# Interface mutations in a minibinder against an NlpC/P60 domain-containing protein

The starting design is a helical minibinder of 93 residues that rests its first and third helices against an NlpC/P60 domain-containing protein. All structures and binding effects described here are computed, not measured.

Target sequence: MKWINKYLSCRYEDGARGPEMFDCWGLVREARHLHMGKRLLPSWGHVRNTDPREFTRAYRAEAVHMEVCQPEHGAIAAVMRGHICVHVALVVQAGGRLKILEINPSRGARCLPLSQWKRDHNTVIYYRDRE

Starting design: NDQNSYVHINYESKKMKRFFEKLNKLIKIVSQEITDSGALRKLIKDLKKLKKDAKKLRKEVSKKNQKIVEQAIKILELEVELLEEVLEELEAQ

A model of the two together, with the target as the first chain:
């Protein structure tokens, strides 16, 4: 998938919504819309990953419009620590397998197999749009 | 967020190990969807009790480990706050 390579060169910036810098929500929001034809999620550009209370409240506000699913192409992967949402990523299917496209401050933009990515996280919830 | 470091702490004492095992167990349960207000009330009570245990543990550990326990207390405070909001929503239905 050629479009994934665009995001692998992007840099992390909390609150960023592109074109060259994203936070985790910003990357998921743009990629699923532009390259998967999904609805454009609210920006939430004023919410910071460094504020876990407000980040979790934004996550909860969006989750009510979605449904929990199994991992699938286009799903949002929400990484949870208890009831706190700490990170979001995008599930993509590439090369006949499911992968995670994500961006975070310590490792930057990455695309790696879902099974490998999941080893680093105790609880992940997957979401898709309601039909 | 790579900052889930409390699950990887090298425990210096049996008390720290037991505390973080309890914390990790409760956090895993709390991560699941909770639709029963009675179950939610019990989880909030258990988290508040664990916070009291954490405050006692903080007094018993080295200064190095006090920061680690303080971080756990902040997590527990936030978990309780967010779950109490969920409980209010459930009981308002």
């Amino acid at each position: 998938m050629k479009w994934i390579n665009k995001y692998l060169s992007c840099r992390y910036e909390d609150g960023a919504r592109g074109p060259e810098m994203f936070d985790c929500w910003g990357l998921v929001r743009e990629a699923r819309h532009l390259h998967m034809g999904k609805r454009l999620l609210p920006s939430w550009g004023h919410v910071r990953n460094t504020d876990p209370r407000e980040f979790t409240r934004a996550y909860r506000a969006e989750a009510v419009h979605m449904e929990v699913c199994q991992p699938e192409h286009g799903a949002i992967a929400a990484v949870m620590r208890g009831h706190i949402c700490v990170h979001v990523a995008l599930v993509v299917q590439a090369g006949g397998r499911l992968k995670i496209l994500e961006i975070n401050p310590s490792r930057g933009a990455r695309c790696l197999p879902l099974s490998q990515w999941k080893r680093d996280h105790n609880t992940v919830i997957y979401y898709r749009d309601r039909e | 967020n790579d900052q889930n470091s409390y699950v990887h702490i090298n425990y210096e004492s049996k008390k720290m190990k037991r505390f973080f095992e309890k914390l990790n167990k409760l956090i895993k349960i709390v991560s699941q969807e909770i639709t029963d207000s009675g179950a939610l009330r019990k989880l909030i009570k258990d988290l508040k009790k664990l916070k009291k245990d954490a405050k006692k543990l903080r007094k018993e550990v080295s200064k190095k480990n006090q920061k680690i326990v303080e971080q756990a207390i902040k997590i527990l405070e936030l978990e309780v706050e967010l779950l109490e909001e969920v409980l209010e929503e459930l009981e308002a239905q």

On binder helix 1, I27, V30 and S31 gather around target R81, G82 and H83, with S31 hydrogen bonding to the G82 backbone. On helix 3, I75 meets target R81, E79 bonds to the backbone of target H83, and L83 leans against that histidine. Binder L78 lies against target P52, R53 and I84, and L82 against target T56. Binder E81 and E85 form salt bridges with target arginines R53, R57 and R60.

Each variant is compared with the parent sequence, the best design up to that point.

## D2N + L82A

The variant D2N + L82A ranks far worse than the parent sequence and has no reliably predicted placement. Binder D2, in the N-terminal loop, has no stable target contact, whereas L82 covers target T56. Shortening the leucine plausibly removes useful packing, although the two mutations are not separated.

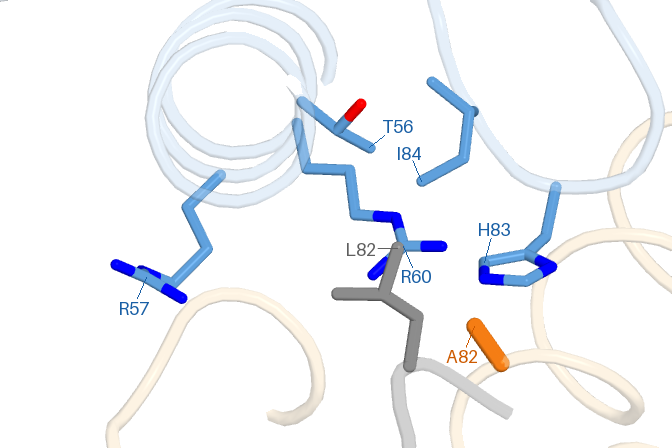
L82A near target T56, R57 and I84, with the old side chain in gray, the new one in orange and target residues in blue. Here and below, any dashes link polar atoms that lie close in one sampled model; the text counts only contacts that most of the models share.

## E79M

On its own, E79M ranks far worse. The parent's glutamate lies against target G82 and I84 and bonds to the H83 backbone. Methionine is a poor hydrogen-bond partner, which may explain why the variant cannot be placed with confidence.

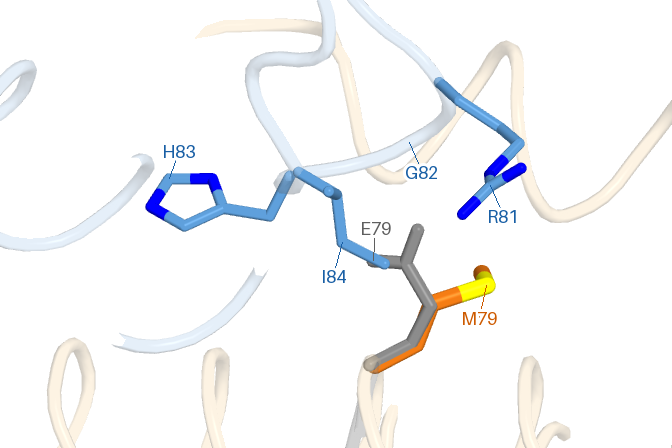
E79M overlaid on the parent's pose, beside target G82, H83 and I84.

## Y6E + I75S

Combining Y6E + I75S gives a far worse ranking, and the binder's position becomes uncertain. Loop residue Y6 has no steady partner, while I75 rests against target R81. A small serine probably cannot cover the arginine's long side chain, though the added charge at position 6 may also matter.

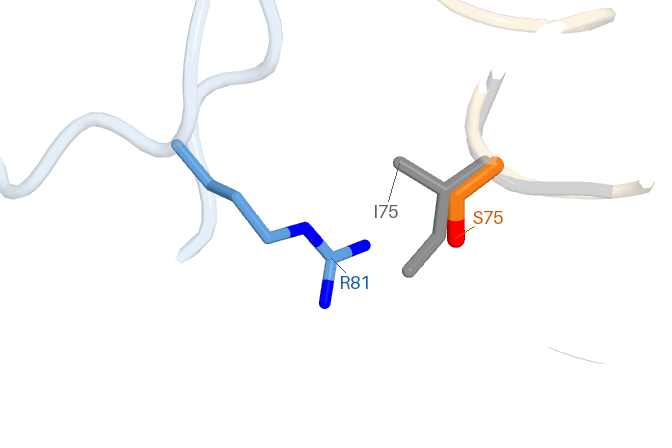
I75S overlaid on the parent's pose, beside target R81.

## Q3Y + S31Y

Q3Y + S31Y also ranks far worse. Binder Q3 makes no lasting contact, but S31 fits against target G82 and T123 and bonds to the G82 backbone. Tyrosine may be too bulky for that space, an inference that cannot be checked without a dependable pose.

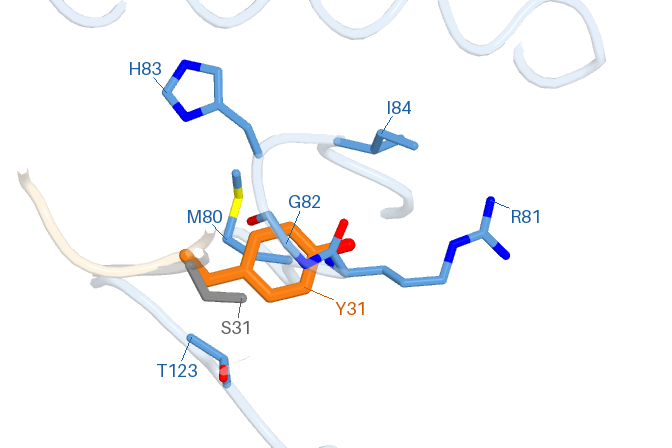
S31Y overlaid on the parent's pose, near target G82 and T123.

## Y6D + S31T

With Y6D + S31T the ranking is essentially unchanged, and the parent sequence stays. Threonine retains a hydroxyl, the bond to the target G82 backbone and the contact with target T123. Binder position 6 remains unengaged, and a new contact between L82 and target I84 brings no evident benefit.

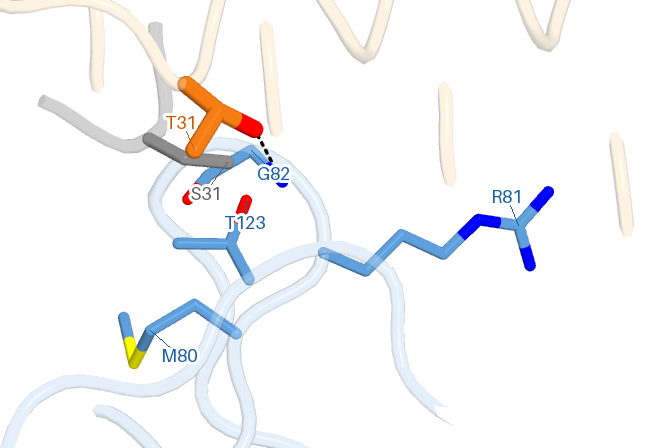
S31T beside target G82 and T123.

## E89F

The single mutation E89F ranks worse. In the parent, this helix 3 glutamate only grazes target R60, and the variant's placement is unreliable. So slight a contact explains little, though longer-range attraction to the target's arginines may be lost.

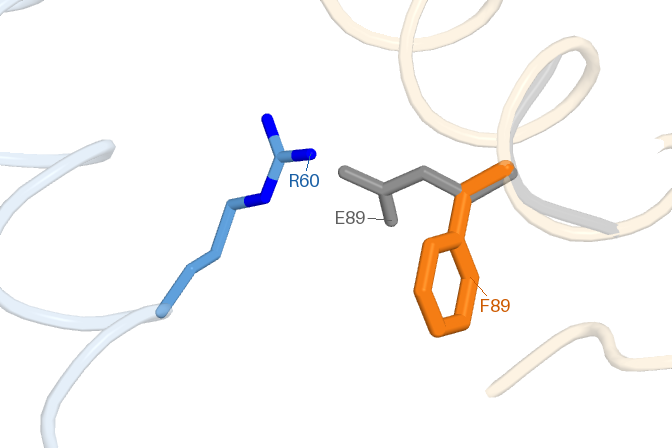
E89F overlaid on the parent's pose, near target R60.

## D2L + L82A

D2L + L82A ranks far worse, again without a trustworthy pose. Two different replacements of the unengaged binder D2 now give the same result alongside L82A. This points to lost packing against target T56, without isolating it as the cause.

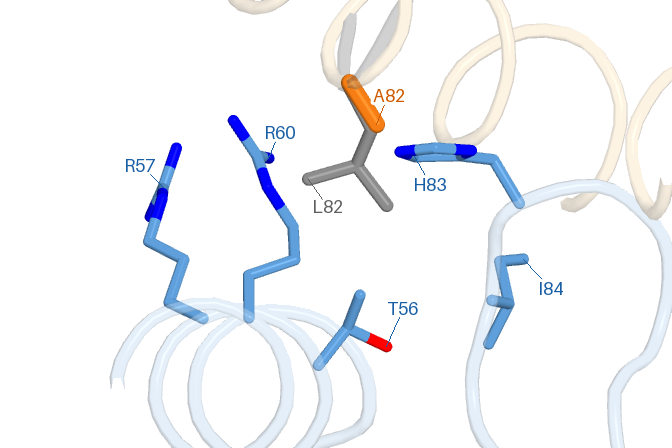
L82A overlaid on the parent's pose, near target T56, H83 and I84.

## N1R + L83R

A far worse ranking follows from N1R + L83R, and no binding mode is clearly predicted. Binder N1 has no stable contact in the parent, while L83 sits against target H83. Arginine replaces a hydrophobic contact there, and both mutations add positive charge that the arginine-rich site may repel.

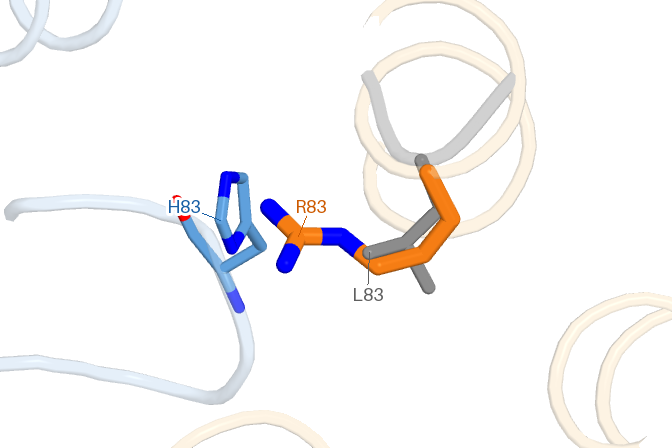
L83R overlaid on the parent's pose, beside target H83.

## E79L + L82D

The variant E79L + L82D ranks far worse and cannot be positioned reliably. A leucine side chain at 79 cannot bond to the target H83 backbone, and aspartate at 82 puts a charge where leucine covers target T56. Either mismatch could be responsible.

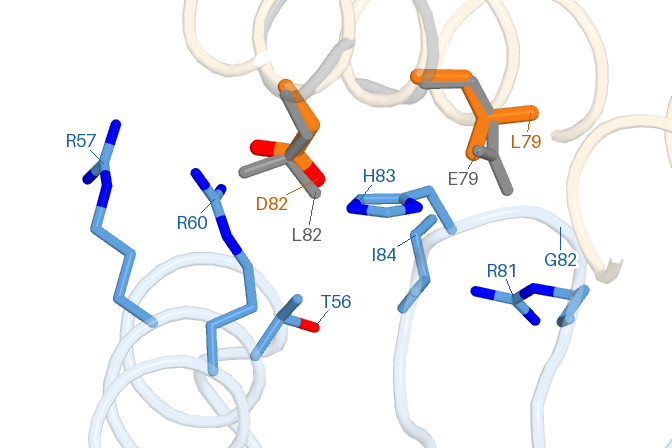
E79L and L82D overlaid on the parent's pose, near target T56, G82, H83 and I84.

## I27F

I27F ranks better and becomes the parent sequence. Isoleucine at this helix 1 position touches target R81 and G82, while phenylalanine contacts R81 alone, and the binder shifts. Its N-terminal loop now reaches the target: N1 meets target P105, N4 bonds to the backbone of target N49, and V7 touches target D120.

In exchange, S31 loses its bond to target G82, and I75 and L83 lose their packing against target R81 and H83. The gain may reflect this rearrangement more than the aromatic contact itself.

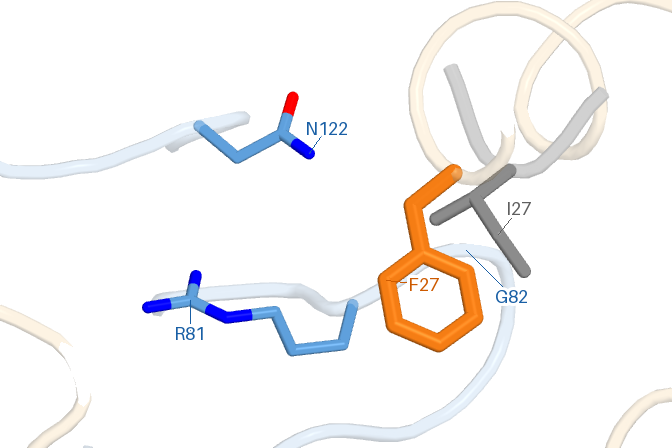
I27F beside target R81, G82 and N122.

## D2Y

Adding D2Y gives a variant that ranks better, and it is carried forward. In the shifted pose, binder D2 touches target S106. Tyrosine instead lies against target T50, P52 and V86, while its backbone bonds to target R81. Neighbouring Q3 gains hydrogen bonds to target Y12 and H87, although N4 releases target N49 and K74 leaves target P52. The broad ring plausibly anchors the loop on a partly nonpolar patch.

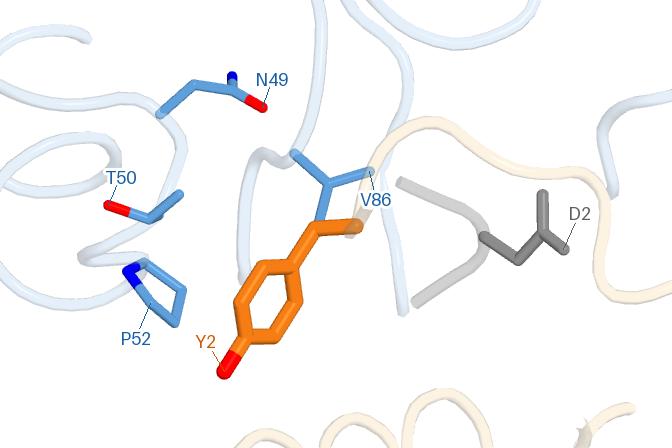
D2Y near target T50, P52 and V86, with the old binder overlaid on the new pose.

## N24M + E79N

N24M + E79N ranks far worse, leaving the pose unresolved. In the parent, the backbone of N24 on helix 1 bonds to target N122, while E79 bonds to target H83 and the backbones of H83 and I84. Both polar sites change, so this variant alone cannot assign the loss.

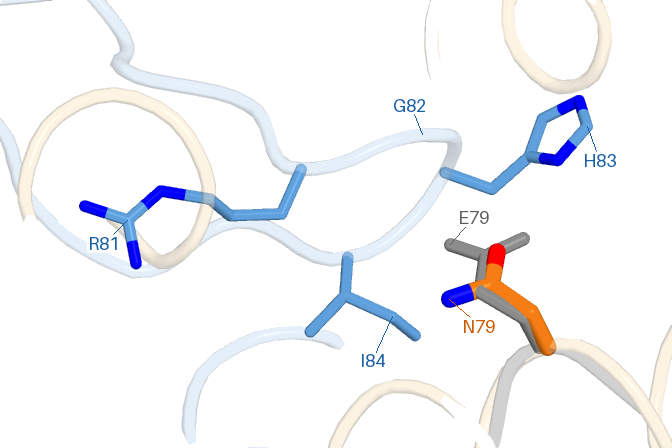
E79N overlaid on the parent's pose, beside target G82, H83 and I84.

## V30A + E79N

V30A + E79N ranks better, and both mutations enter the parent sequence. Alanine at 30 keeps contact with target G82 but gives up target H83. The shorter, neutral N79 bonds to the backbones of target R81 and H83. Binder E81, L82 and L83 gain packing against target R53, T56 and H83 respectively, while the loop loses some contacts, including the Y2 backbone bond.

The two smaller side chains may let helix 3 settle closer. Neither earns sole credit, but E79N is evidently tolerated here, suggesting that the preceding variant suffers from N24M or from retaining V30 alongside N79.

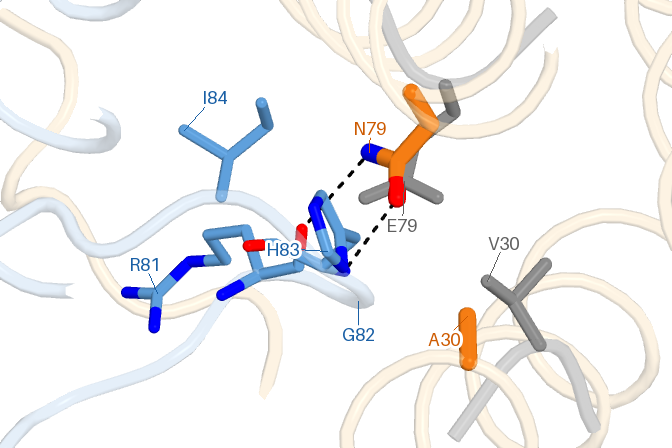
V30A and E79N around target R81, G82, H83 and I84.

## N4Y + F27Q

N4Y + F27Q ranks level with the parent sequence and is not retained. Binder position 4 bonds to target R81 through its backbone with either side chain. Glutamine at 27 preserves the phenylalanine's current contacts with target R81 and G82, and S31 gains contact with that glycine. An aromatic ring at 27 therefore appears dispensable in this background.

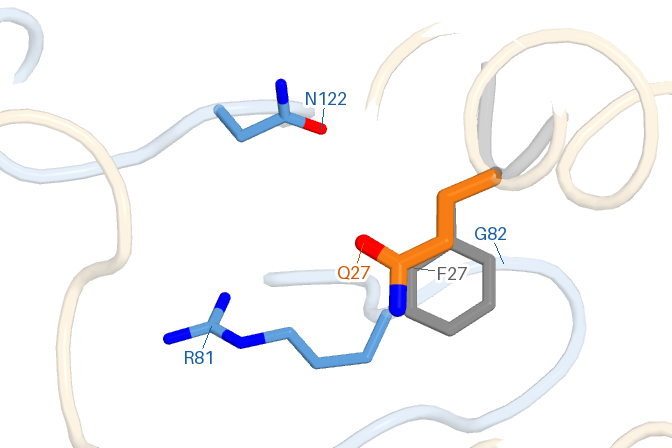
F27Q beside target R81, G82 and N122.

## Y2L

The mutation Y2L makes the design rank far worse. Tyrosine contacts target P52 and V86, whereas leucine meets T50 and P52 and restores the backbone bond to target R81. Other loop contacts appear, but binder A30, E81 and L82 lose their packing against target G82, R53 and T56. Hydrophobicity alone seems insufficient: tyrosine may hold the loop in a way that also keeps the helices seated.

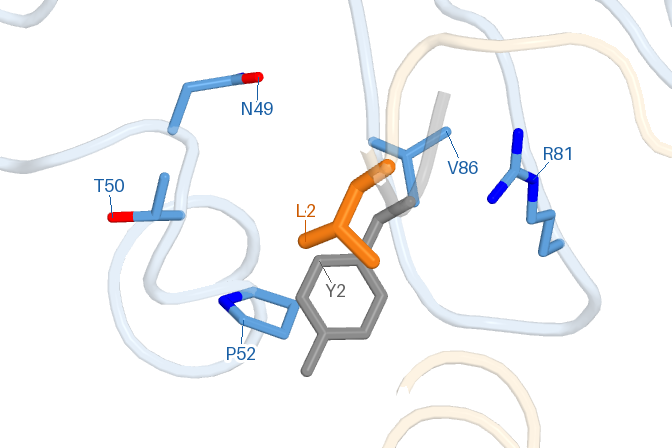
Y2L near target T50, P52, R81 and V86.

## F27E + V86H

The ranking hardly moves with F27E + V86H, so the parent sequence is kept. Glutamate at 27 maintains contact with target R81 and G82 and adds a salt bridge to the arginine. On helix 3, binder V86 only brushes target H83, and its replacement has no steady partner. Binder Y6 and K28 gain bonds to target N122, perhaps offset by lost contacts from S5 to target D120 and from L82 to target H83.

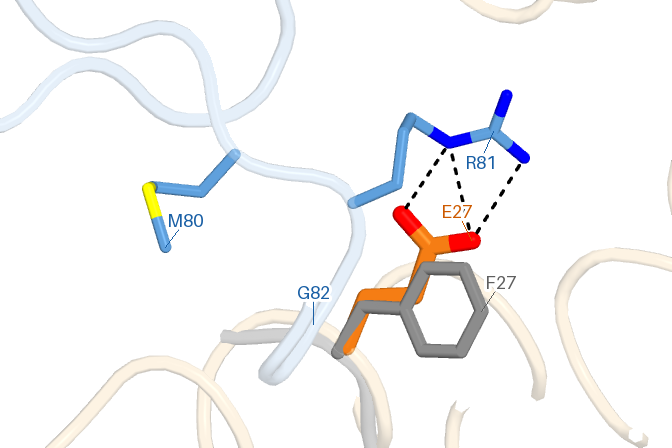
F27E beside target M80, R81 and G82.

## Q3G + I75D

Q3G + I75D ranks better and is adopted as the parent sequence. Binder I75 by now only skims target R81 and I84, whereas aspartate lies against R81 and forms a salt bridge. Glycine at 3 gives up the glutamine's contact with target H87 and just grazes R81. Binder Y2 leaves target P52 for H87 and N104 and regains its backbone bond to R81, while N4 and S5 lose bonds to target R81 and D120. Charge pairing and a more flexible loop could both contribute.

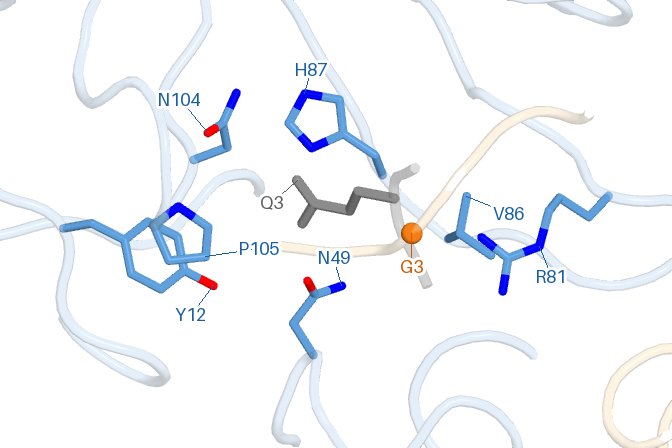
Q3G near target R81, H87 and N104.

## D75N + V86I

D75N + V86I ranks worse and is set aside. Asparagine resembles aspartate in size but lacks its charge, and it loses the salt bridge, keeping only marginal contact with target R81. Binder Y2 also loses its backbone bond to that arginine amid other loop changes. Binder position 86 scarcely reaches target H83 with either side chain, so the lost charge is the likelier explanation, though it is not tested alone.

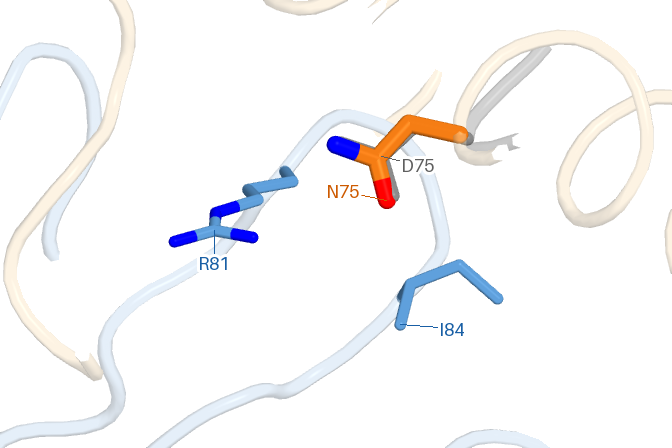
D75N beside target R81 and I84.

## The resulting design and the target's preferences

The best design carries D2Y + Q3G + I27F + V30A + I75D + E79N. It ranks far better than the start, and its interface is predicted with confidence.

Final design: NYGNSYVHINYESKKMKRFFEKLNKLFKIASQEITDSGALRKLIKDLKKLKKDAKKLRKEVSKKNQKIVEQAIKDLELNVELLEEVLEELEAQ

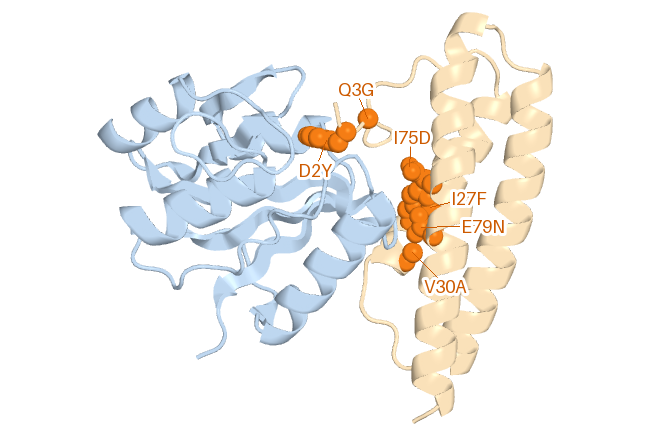
The whole final complex, with the target in pale blue, the binder in pale orange and side chains that differ from the start as orange spheres.

The predictions favor a binder that surrounds target R81 through I84 with two helices and an N-terminal loop. In the loop, tyrosine is preferred at position 2, where it lies against target V86, H87, N104 and H121, while binder residues 5 to 8 follow target R119 through N122. On helix 3, the favored pattern is an acid at 75 facing target R81, a polar side chain at 79 that bonds to the target backbone, and leucines at 82 and 83. Binder L78, E81 and E85 add packing and salt bridges, although no variant tests them. On helix 1, small residues suit positions 30 and 31 near target G82, with A30 favored in combination with N79. Position 27 accepts phenylalanine, glutamine or glutamate in the backgrounds examined.

The predictions disfavor leucine in place of binder Y2, nonpolar side chains at 79 and phenylalanine at 89. Paired mutations also argue, less directly, against shortening or charging L82, placing bulk at 31, putting methionine at 24, neutralizing D75 or bringing more arginine to this already basic surface.